# Design review: a minibinder against a Halieaceae toxin

The starting design is an 80-residue minibinder that lays its first and fifth strands, with neighbouring loops, against a Halieaceae toxin, possibly a single domain of it.

Target sequence: MPGFRVTPRAQDDLKNIGRYTERQWGKRQRNTYLKALEKRFGWLAENPQLGKHRTDVAEGYYSFPQGEHVVFYLIRDEGIDIIGIPHKEMDIITIFYLAE

Starting design: KKKKKYSYLLMIFADDDDDVDIEVDEDNLKNAAKKIKKIIKKAIKDDDAEVIIKFDEEDGNLTIRVDNDDVLILIFYYEV

The predicted pose of the binder on its target:
Amino acid sequence: MPGFRVTPRAQDDLKNIGRYTERQWGKRQRNTYLKALEKRFGWLAENPQLGKHRTDVAEGYYSFPQGEHVVFYLIRDEGIDIIGIPHKEMDIITIFYLAE
Amino acid sequence: KKKKKYSYLLMIFADDDDDVDIEVDEDNLKNAAKKIKKIIKKAIKDDDAEVIIKFDEEDGNLTIRVDNDDVLILIFYYEV
């Protein structure tokens, strides 16, 4: 059983990432990129405290960069919930808006 | 005493305009296997594709293999 779950928002993010990466790099590179994201999710589930604690965004949020994206997650008793996978540039913009 | 049951989300990545997701509960998986293969073959636009679905009832592990390297299937599990 995998130690992570993927929320509906993160599912939509994966679809958008798949379309974007396919258009930019082709199907093979899309597949490689998405597999790396999935592998990172599993790694974070086993190492949840290694992400950055993002109290600047919301209580309990953690983040970890992967490629051109940032993986946001919540820590559960038995794993993590992947709650969003924004592009790394959008993560910077979100930080500035929430730091008001 | 009570075995954990899962719900599965199959995310299929083939072409930009073929974003297909399949949700199925463990209880319906055996009966839905033929339908799932048909959906996958349609999404990858290859009626002759070999799609192998393996399900382990003891641990709830589901694997799906397709003989097309340009296609990716991600399987996400949810405990019910």

On the binder's first strand, M11 and F13 pack against a target helix around L14. On the fifth, L72 and L74 rest on the target's N31 to E38 stretch, while F76, Y77 and Y78 lie along its N-terminal segment. Aspartates in and beside the binder's loops face target lysines and arginines.

All structures and binding effects here are computed rather than measured, and may be mistaken. Mutated residues always belong to the binder, and their contact partners to the target. Each design is compared with the working design, the best so far.

## 1. L9->F, D19->T, L72->K

L9 rests on target Q11, D19 forms a salt bridge with R19, and L72 packs against N31, L34 and K35. Predicted affinity is far lower, and the binder cannot be placed reliably. A lysine beside target K35 may bring repulsion, though the other mutations could also be responsible.

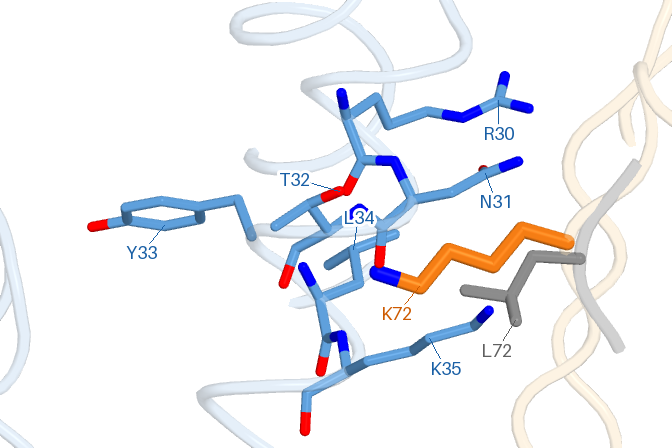
L72->K laid onto the earlier pose, with the old side chain gray, the new one orange, and target residues including N31, L34 and K35 blue. In every panel, a dashed line is a polar contact in that particular model; the text goes by what most predictions agree on, which may be fewer bonds.

## 2. L9->Q, D15->Q, D21->E, Y78->Q

L9 touches target Q11, D15 and D21 pair with K27 and K15, and Y78 lies against R5 while hydrogen-bonding to the V6 backbone. The design underperforms in silico. Q9 only grazes Q11, and the other new residues hold no steady contact. Losing these interactions together probably outweighs a new bridge from binder D19 to target K15.

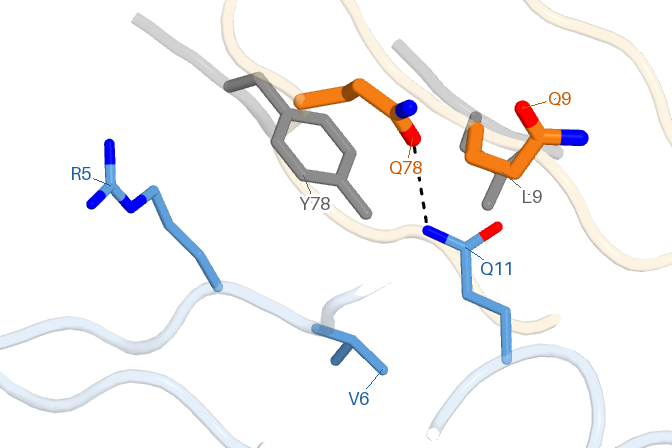
Y78->Q and L9->Q with target R5, V6 and Q11.

## 3. L9->A, D16->E, D69->P, F76->L

L9 meets target Q11, D16 bridges to R23, D69 hydrogen-bonds to N31, and F76 covers F4, V6 and L14. The modelled interaction gets weaker. P69 keeps its hydrogen bond, but A9 hardly reaches Q11, E16 has no steady partner, and L76 trades F4 for Q11. Smaller side chains may cover this surface less fully.

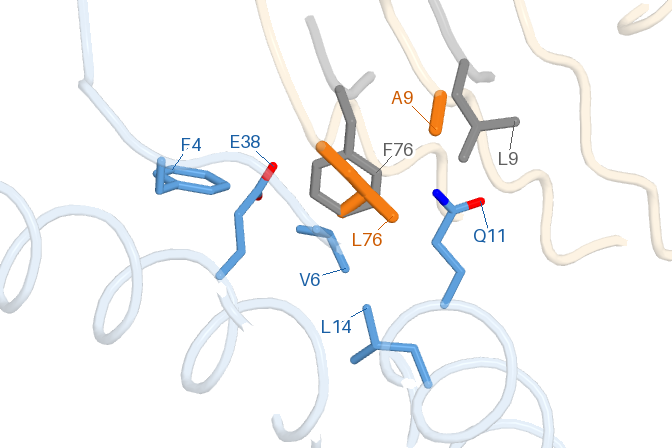
F76->L and L9->A with target F4, V6, Q11 and L14.

## 4. A14->K, D16->E, D21->F, L72->S

A14 makes a backbone hydrogen bond with target R30, D16 and D21 pair with R23 and K15, and L72 spans N31, L34 and K35. The set is predicted to be very harmful. K14, E16 and F21 retain those partners, whereas S72 holds only N31. Lost nonpolar packing is a plausible cause, as is added positive charge near target R30.

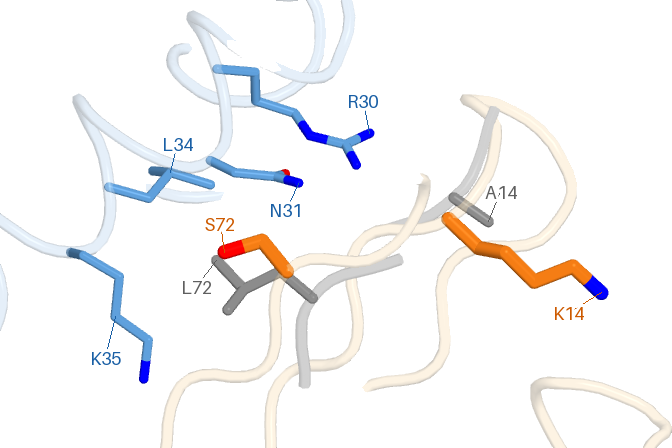
L72->S and A14->K with target R30, N31, L34 and K35.

## 5. K4->R, L74->I, I75->D, F76->P

K4 has no steady partner, L74 and, faintly, I75 touch target E38, and F76 covers F4, V6 and L14. This design underperforms badly in silico, with no dependable pose. Proline lacks both the aromatic ring and a backbone hydrogen-bond donor, so it may disrupt the fifth strand, as may the new aspartate.

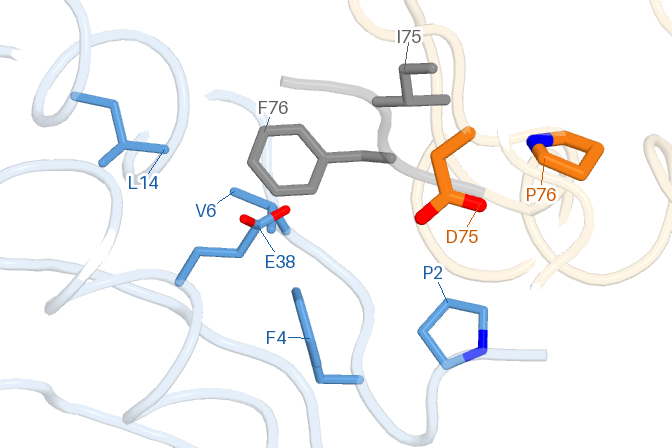
F76->P and I75->D laid onto the earlier pose, with target F4, V6, L14 and E38.

## 6. F13->A, D19->E, L74->I

F13 sits among target L14, G18, R30 and L34, D19 pairs with R19, and L74 rests on E38. The modelled interaction gets much weaker, and no clear placement emerges. Alanine probably leaves empty the space that the ring fills between the target's helices.

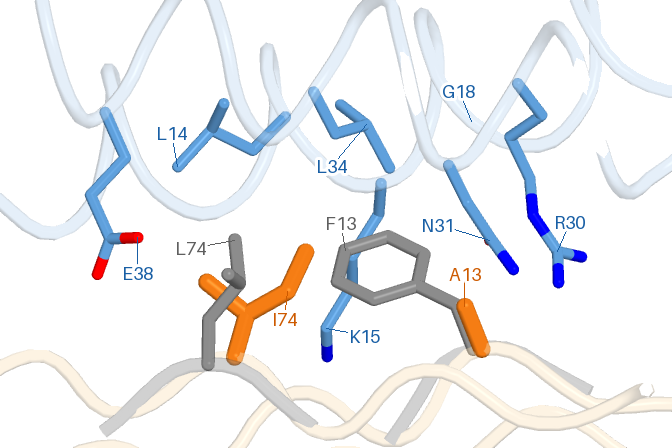
F13->A and L74->I laid onto the earlier pose, with target L14, G18, R30, L34 and E38.

## 7. A14->R, D15->A, V71->A

In the binder's loops, A14 hydrogen-bonds to target R30, D15 bridges to K27, and V71 brushes R30 and N31. Predicted affinity is much lower, leaving the new contacts uncertain. Adding an arginine while removing an acid may suit this basic patch poorly.

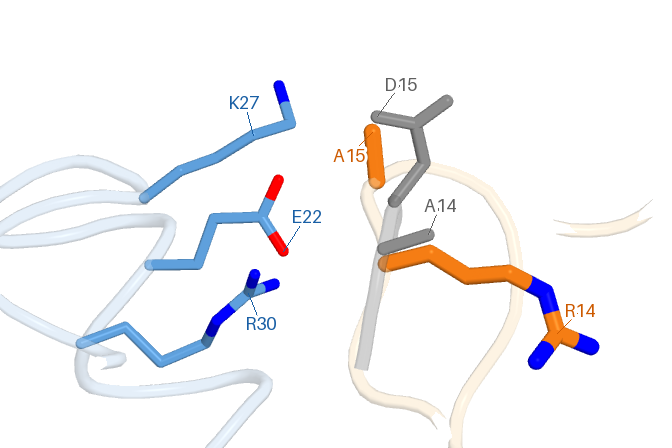
D15->A and A14->R laid onto the earlier pose, with target E22, K27 and R30.

## 8. D15->S, D21->F, N61->Q, L72->V

D15 pairs with target K27 but lies near acidic E22, D21 bridges to K15, N61 has no steady partner, and L72 covers N31, L34 and K35. The combination outperforms the start in silico and becomes the working design.

S15 hydrogen-bonds to K27, which may preserve a useful contact without the repulsion from E22. F21 lies against K15, and Q61 grazes M1. V72 keeps N31 and K35, while binder L74 picks up L34 and V71 gains a backbone hydrogen bond with N31. No mutation can be credited alone, and D21->F also appears in design 4.

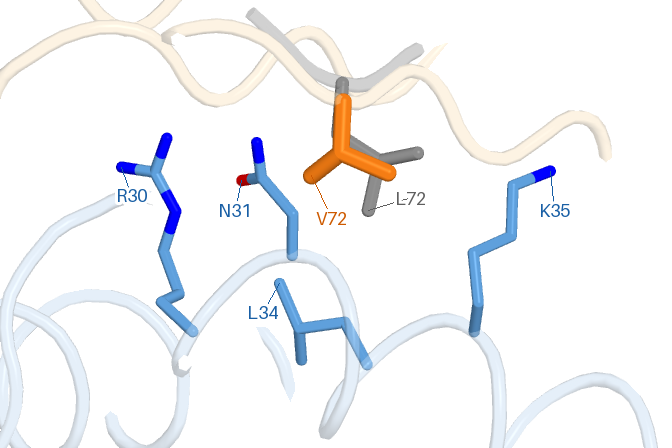
L72->V with target R30, N31, L34 and K35.

## 9. K4->Y, D69->E, I73->Q, Y78->V

In the new working design, K4 grazes target E78, D69 engages R28 and N31, I73 makes a backbone hydrogen bond with K35, and Y78 hydrogen-bonds to V6 and Q11. These mutations are predicted to be very harmful, and the pose is unresolved. Valine cannot replace the tyrosine's side-chain hydrogen bonds, which may contribute.

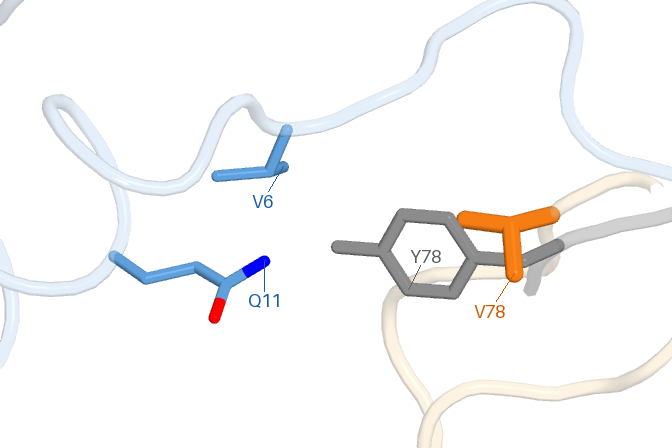
Y78->V laid onto the earlier pose, with target V6 and Q11.

## 10. Y6->P, F21->Y, D69->E, I73->K

Y6 lies against target M1 and F21 against K15, while D69 bridges to R28 and I73 bonds to K35. Predicted affinity is far lower, with no trustworthy pose. Proline may distort the first strand, and the new lysine may repel target K35.

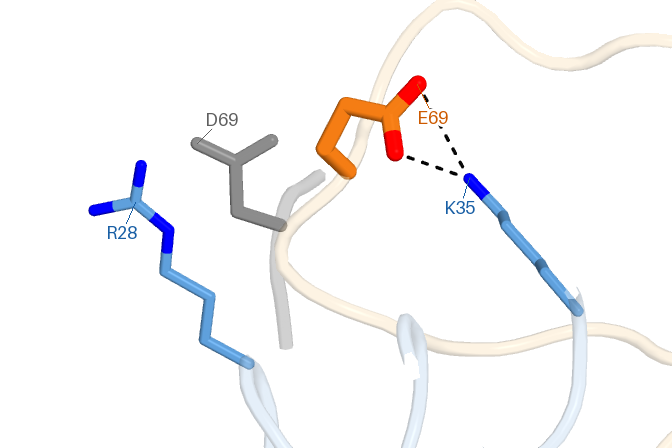
D69->E with target R28 and K35.

## 11. D16->K, V72->M, I73->A, Y77->R

D16 sits near the like charge of target E22, V72 touches N31 and K35, I73 bonds to K35, and Y77 covers M1 and P2. The modelled interaction becomes much weaker. M72 reaches L34, but A73 loses its hydrogen bond, and K16 and R77 only skim the target. Losses along the fifth strand probably outweigh the added packing.

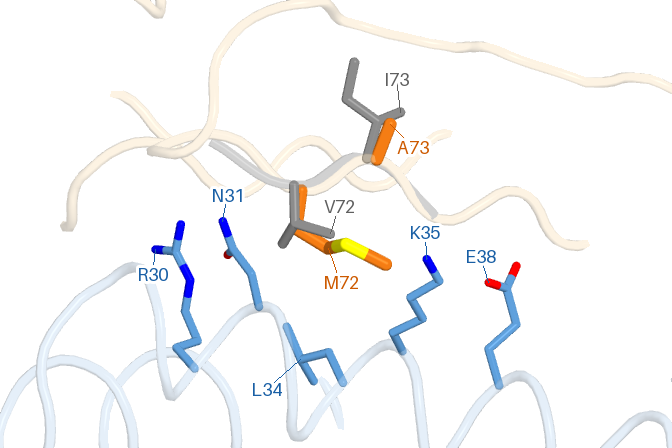
V72->M and I73->A with target N31, L34 and K35.

## 12. Y6->W, L74->G, I75->L, Y78->T

Y6 touches target M1, L74 covers L34 and E38, I75 brushes E38, and Y78 bonds to V6 and Q11. In silico, the design underperforms by a wide margin and has no reliable placement. Glycine removes a packing side chain and may loosen the strand, while threonine likely lacks the tyrosine's reach.

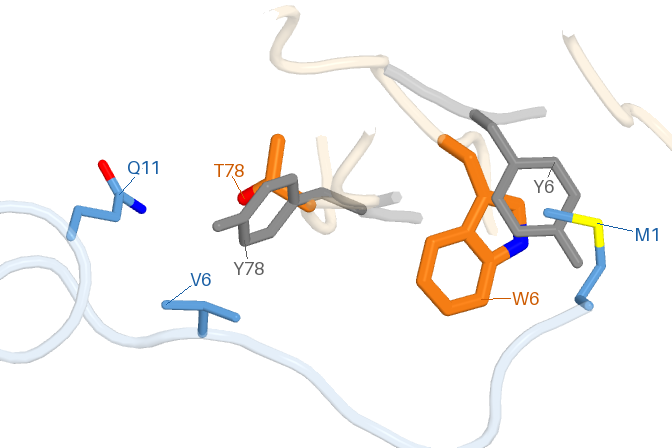
Y78->T and Y6->W laid onto the earlier pose, with target M1, V6 and Q11.

## 13. I22->V, D59->S, T63->K

Strand residues I22 and T63 make no steady target contact, and loop residue D59 only grazes M1. Predicted affinity is lower. The new residues are just as uninvolved, yet binder Y6, Y77 and Y78 lose contacts with target M1, P2 and V6, respectively. The contacts at the mutated sites do not explain this result.

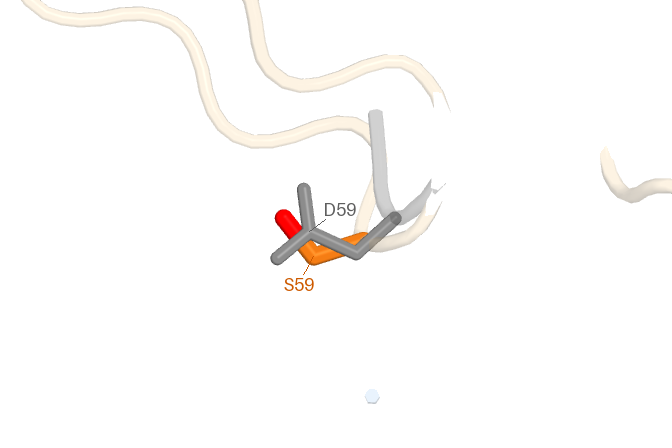
D59->S, with the old binder laid onto the new pose and no target residue near enough to draw.

## 14. D69->N, L74->G, Y78->F

D69 pairs with target R28, L74 rests on L34 and E38, and Y78 bonds to V6 and Q11. Together the mutations are predicted to be very harmful, and the binder's position is uncertain. They remove a charge, a nonpolar side chain and a hydroxyl, any of which could matter.

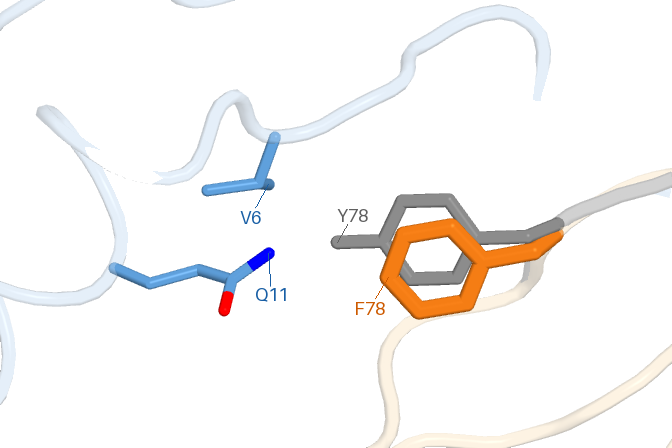
Y78->F laid onto the earlier pose, with target V6 and Q11.

## 15. M11->L, F13->E, V72->S, F76->W

M11, F13 and F76 converge on target L14, and V72 touches N31 and K35. The modelled interaction gets far weaker, without a credible pose. Burying a glutamate in the nonpolar site of F13 is a likely cost, and tryptophan may crowd the site of F76.

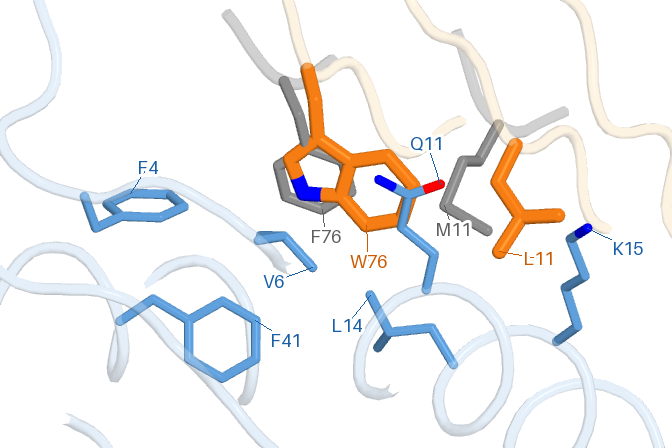
F76->W and M11->L laid onto the earlier pose, with target F4, V6, L14, K15 and F41.

## 16. D16->E, D59->S, E79->A

D16 lies near acidic target E22, D59 brushes M1, and E79 has no steady partner. Predicted affinity is higher, and this becomes the working design.

The longer E16 forms salt bridges with R19 and R23, while S59 still only grazes M1. A79 packs against target E78, which also pairs with binder K4, so removing an acid may let the strand's end settle there. The gain cannot be assigned to one mutation: D16->E also occurs in designs 3 and 4, and D59->S in design 13, all of which underperform.

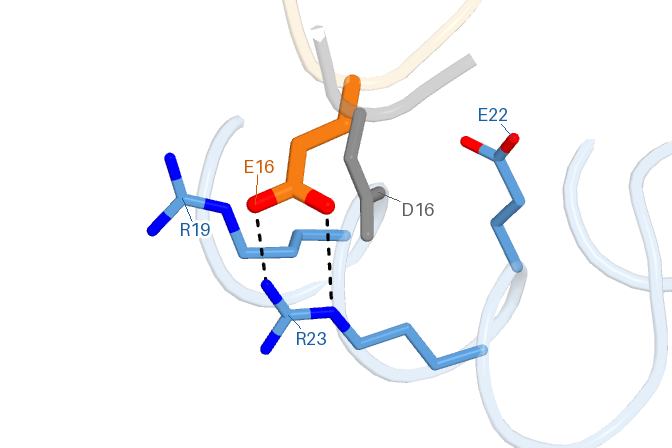
D16->E with target R19, E22 and R23.

## 17. F21->Y, V72->N, F76->I, Y78->Q

F21 touches target K15, V72 covers N31, L34 and K35, and F76 meets F4, V6, L14 and F41. Y78 now nestles among G3, R5, R76, E78 and G79. The design underperforms severely in silico and cannot be placed with confidence. Losing both rings on the fifth strand and making position 72 polar probably removes too much packing.

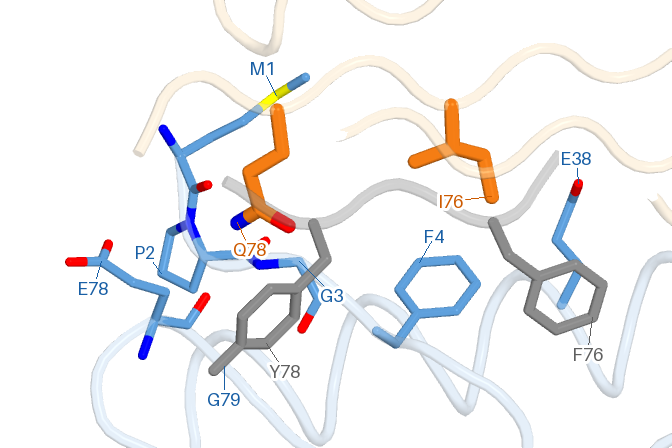
Y78->Q and F76->I laid onto the earlier pose, with target G3, F4, E78 and G79.

## The final design and what the target wants

Design 16 is the best overall, with far higher predicted affinity than the start. It carries D15->S, D16->E, D21->F, D59->S, N61->Q, L72->V and E79->A.

Final design: KKKKKYSYLLMIFASEDDDVFIEVDEDNLKNAAKKIKKIIKKAIKDDDAEVIIKFDEESGQLTIRVDNDDVVILIFYYAV

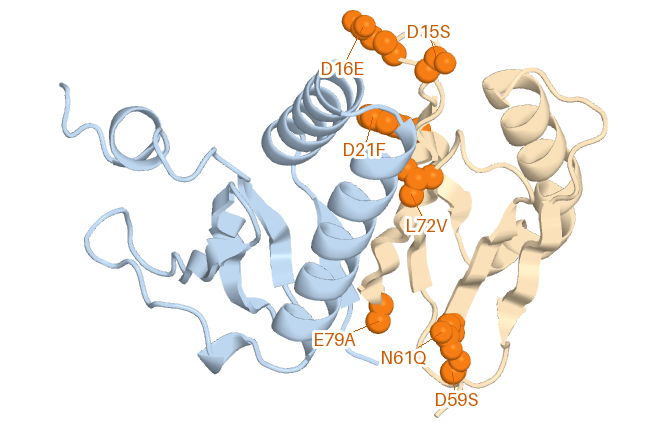
The final complex, with the target pale blue, the binder pale orange, and side chains that differ from the start as orange spheres.

The predictions favor a nonpolar centre, with binder F13 between the target's helices, M11 beside target L14, and F76 on target F4, V6, L14 and F41. They also favor an intact fifth strand: a compact aliphatic residue at 72, leucine at 74, Y77 pairing backbones with target F4, tyrosine at 78, and a small neutral residue at 79. At the rim, they favor serine at 15 for target K27, glutamate at 16 for R19 and R23, and phenylalanine at 21 for K15.

Because mutations always come in groups, these preferences are inferences. The predictions argue against proline or glycine in the contacting strands, replacing the aromatics at 13, 76 or 78, polar residues at 72, and positive charge in the loop at 14 to 16, which faces the target's basic helices.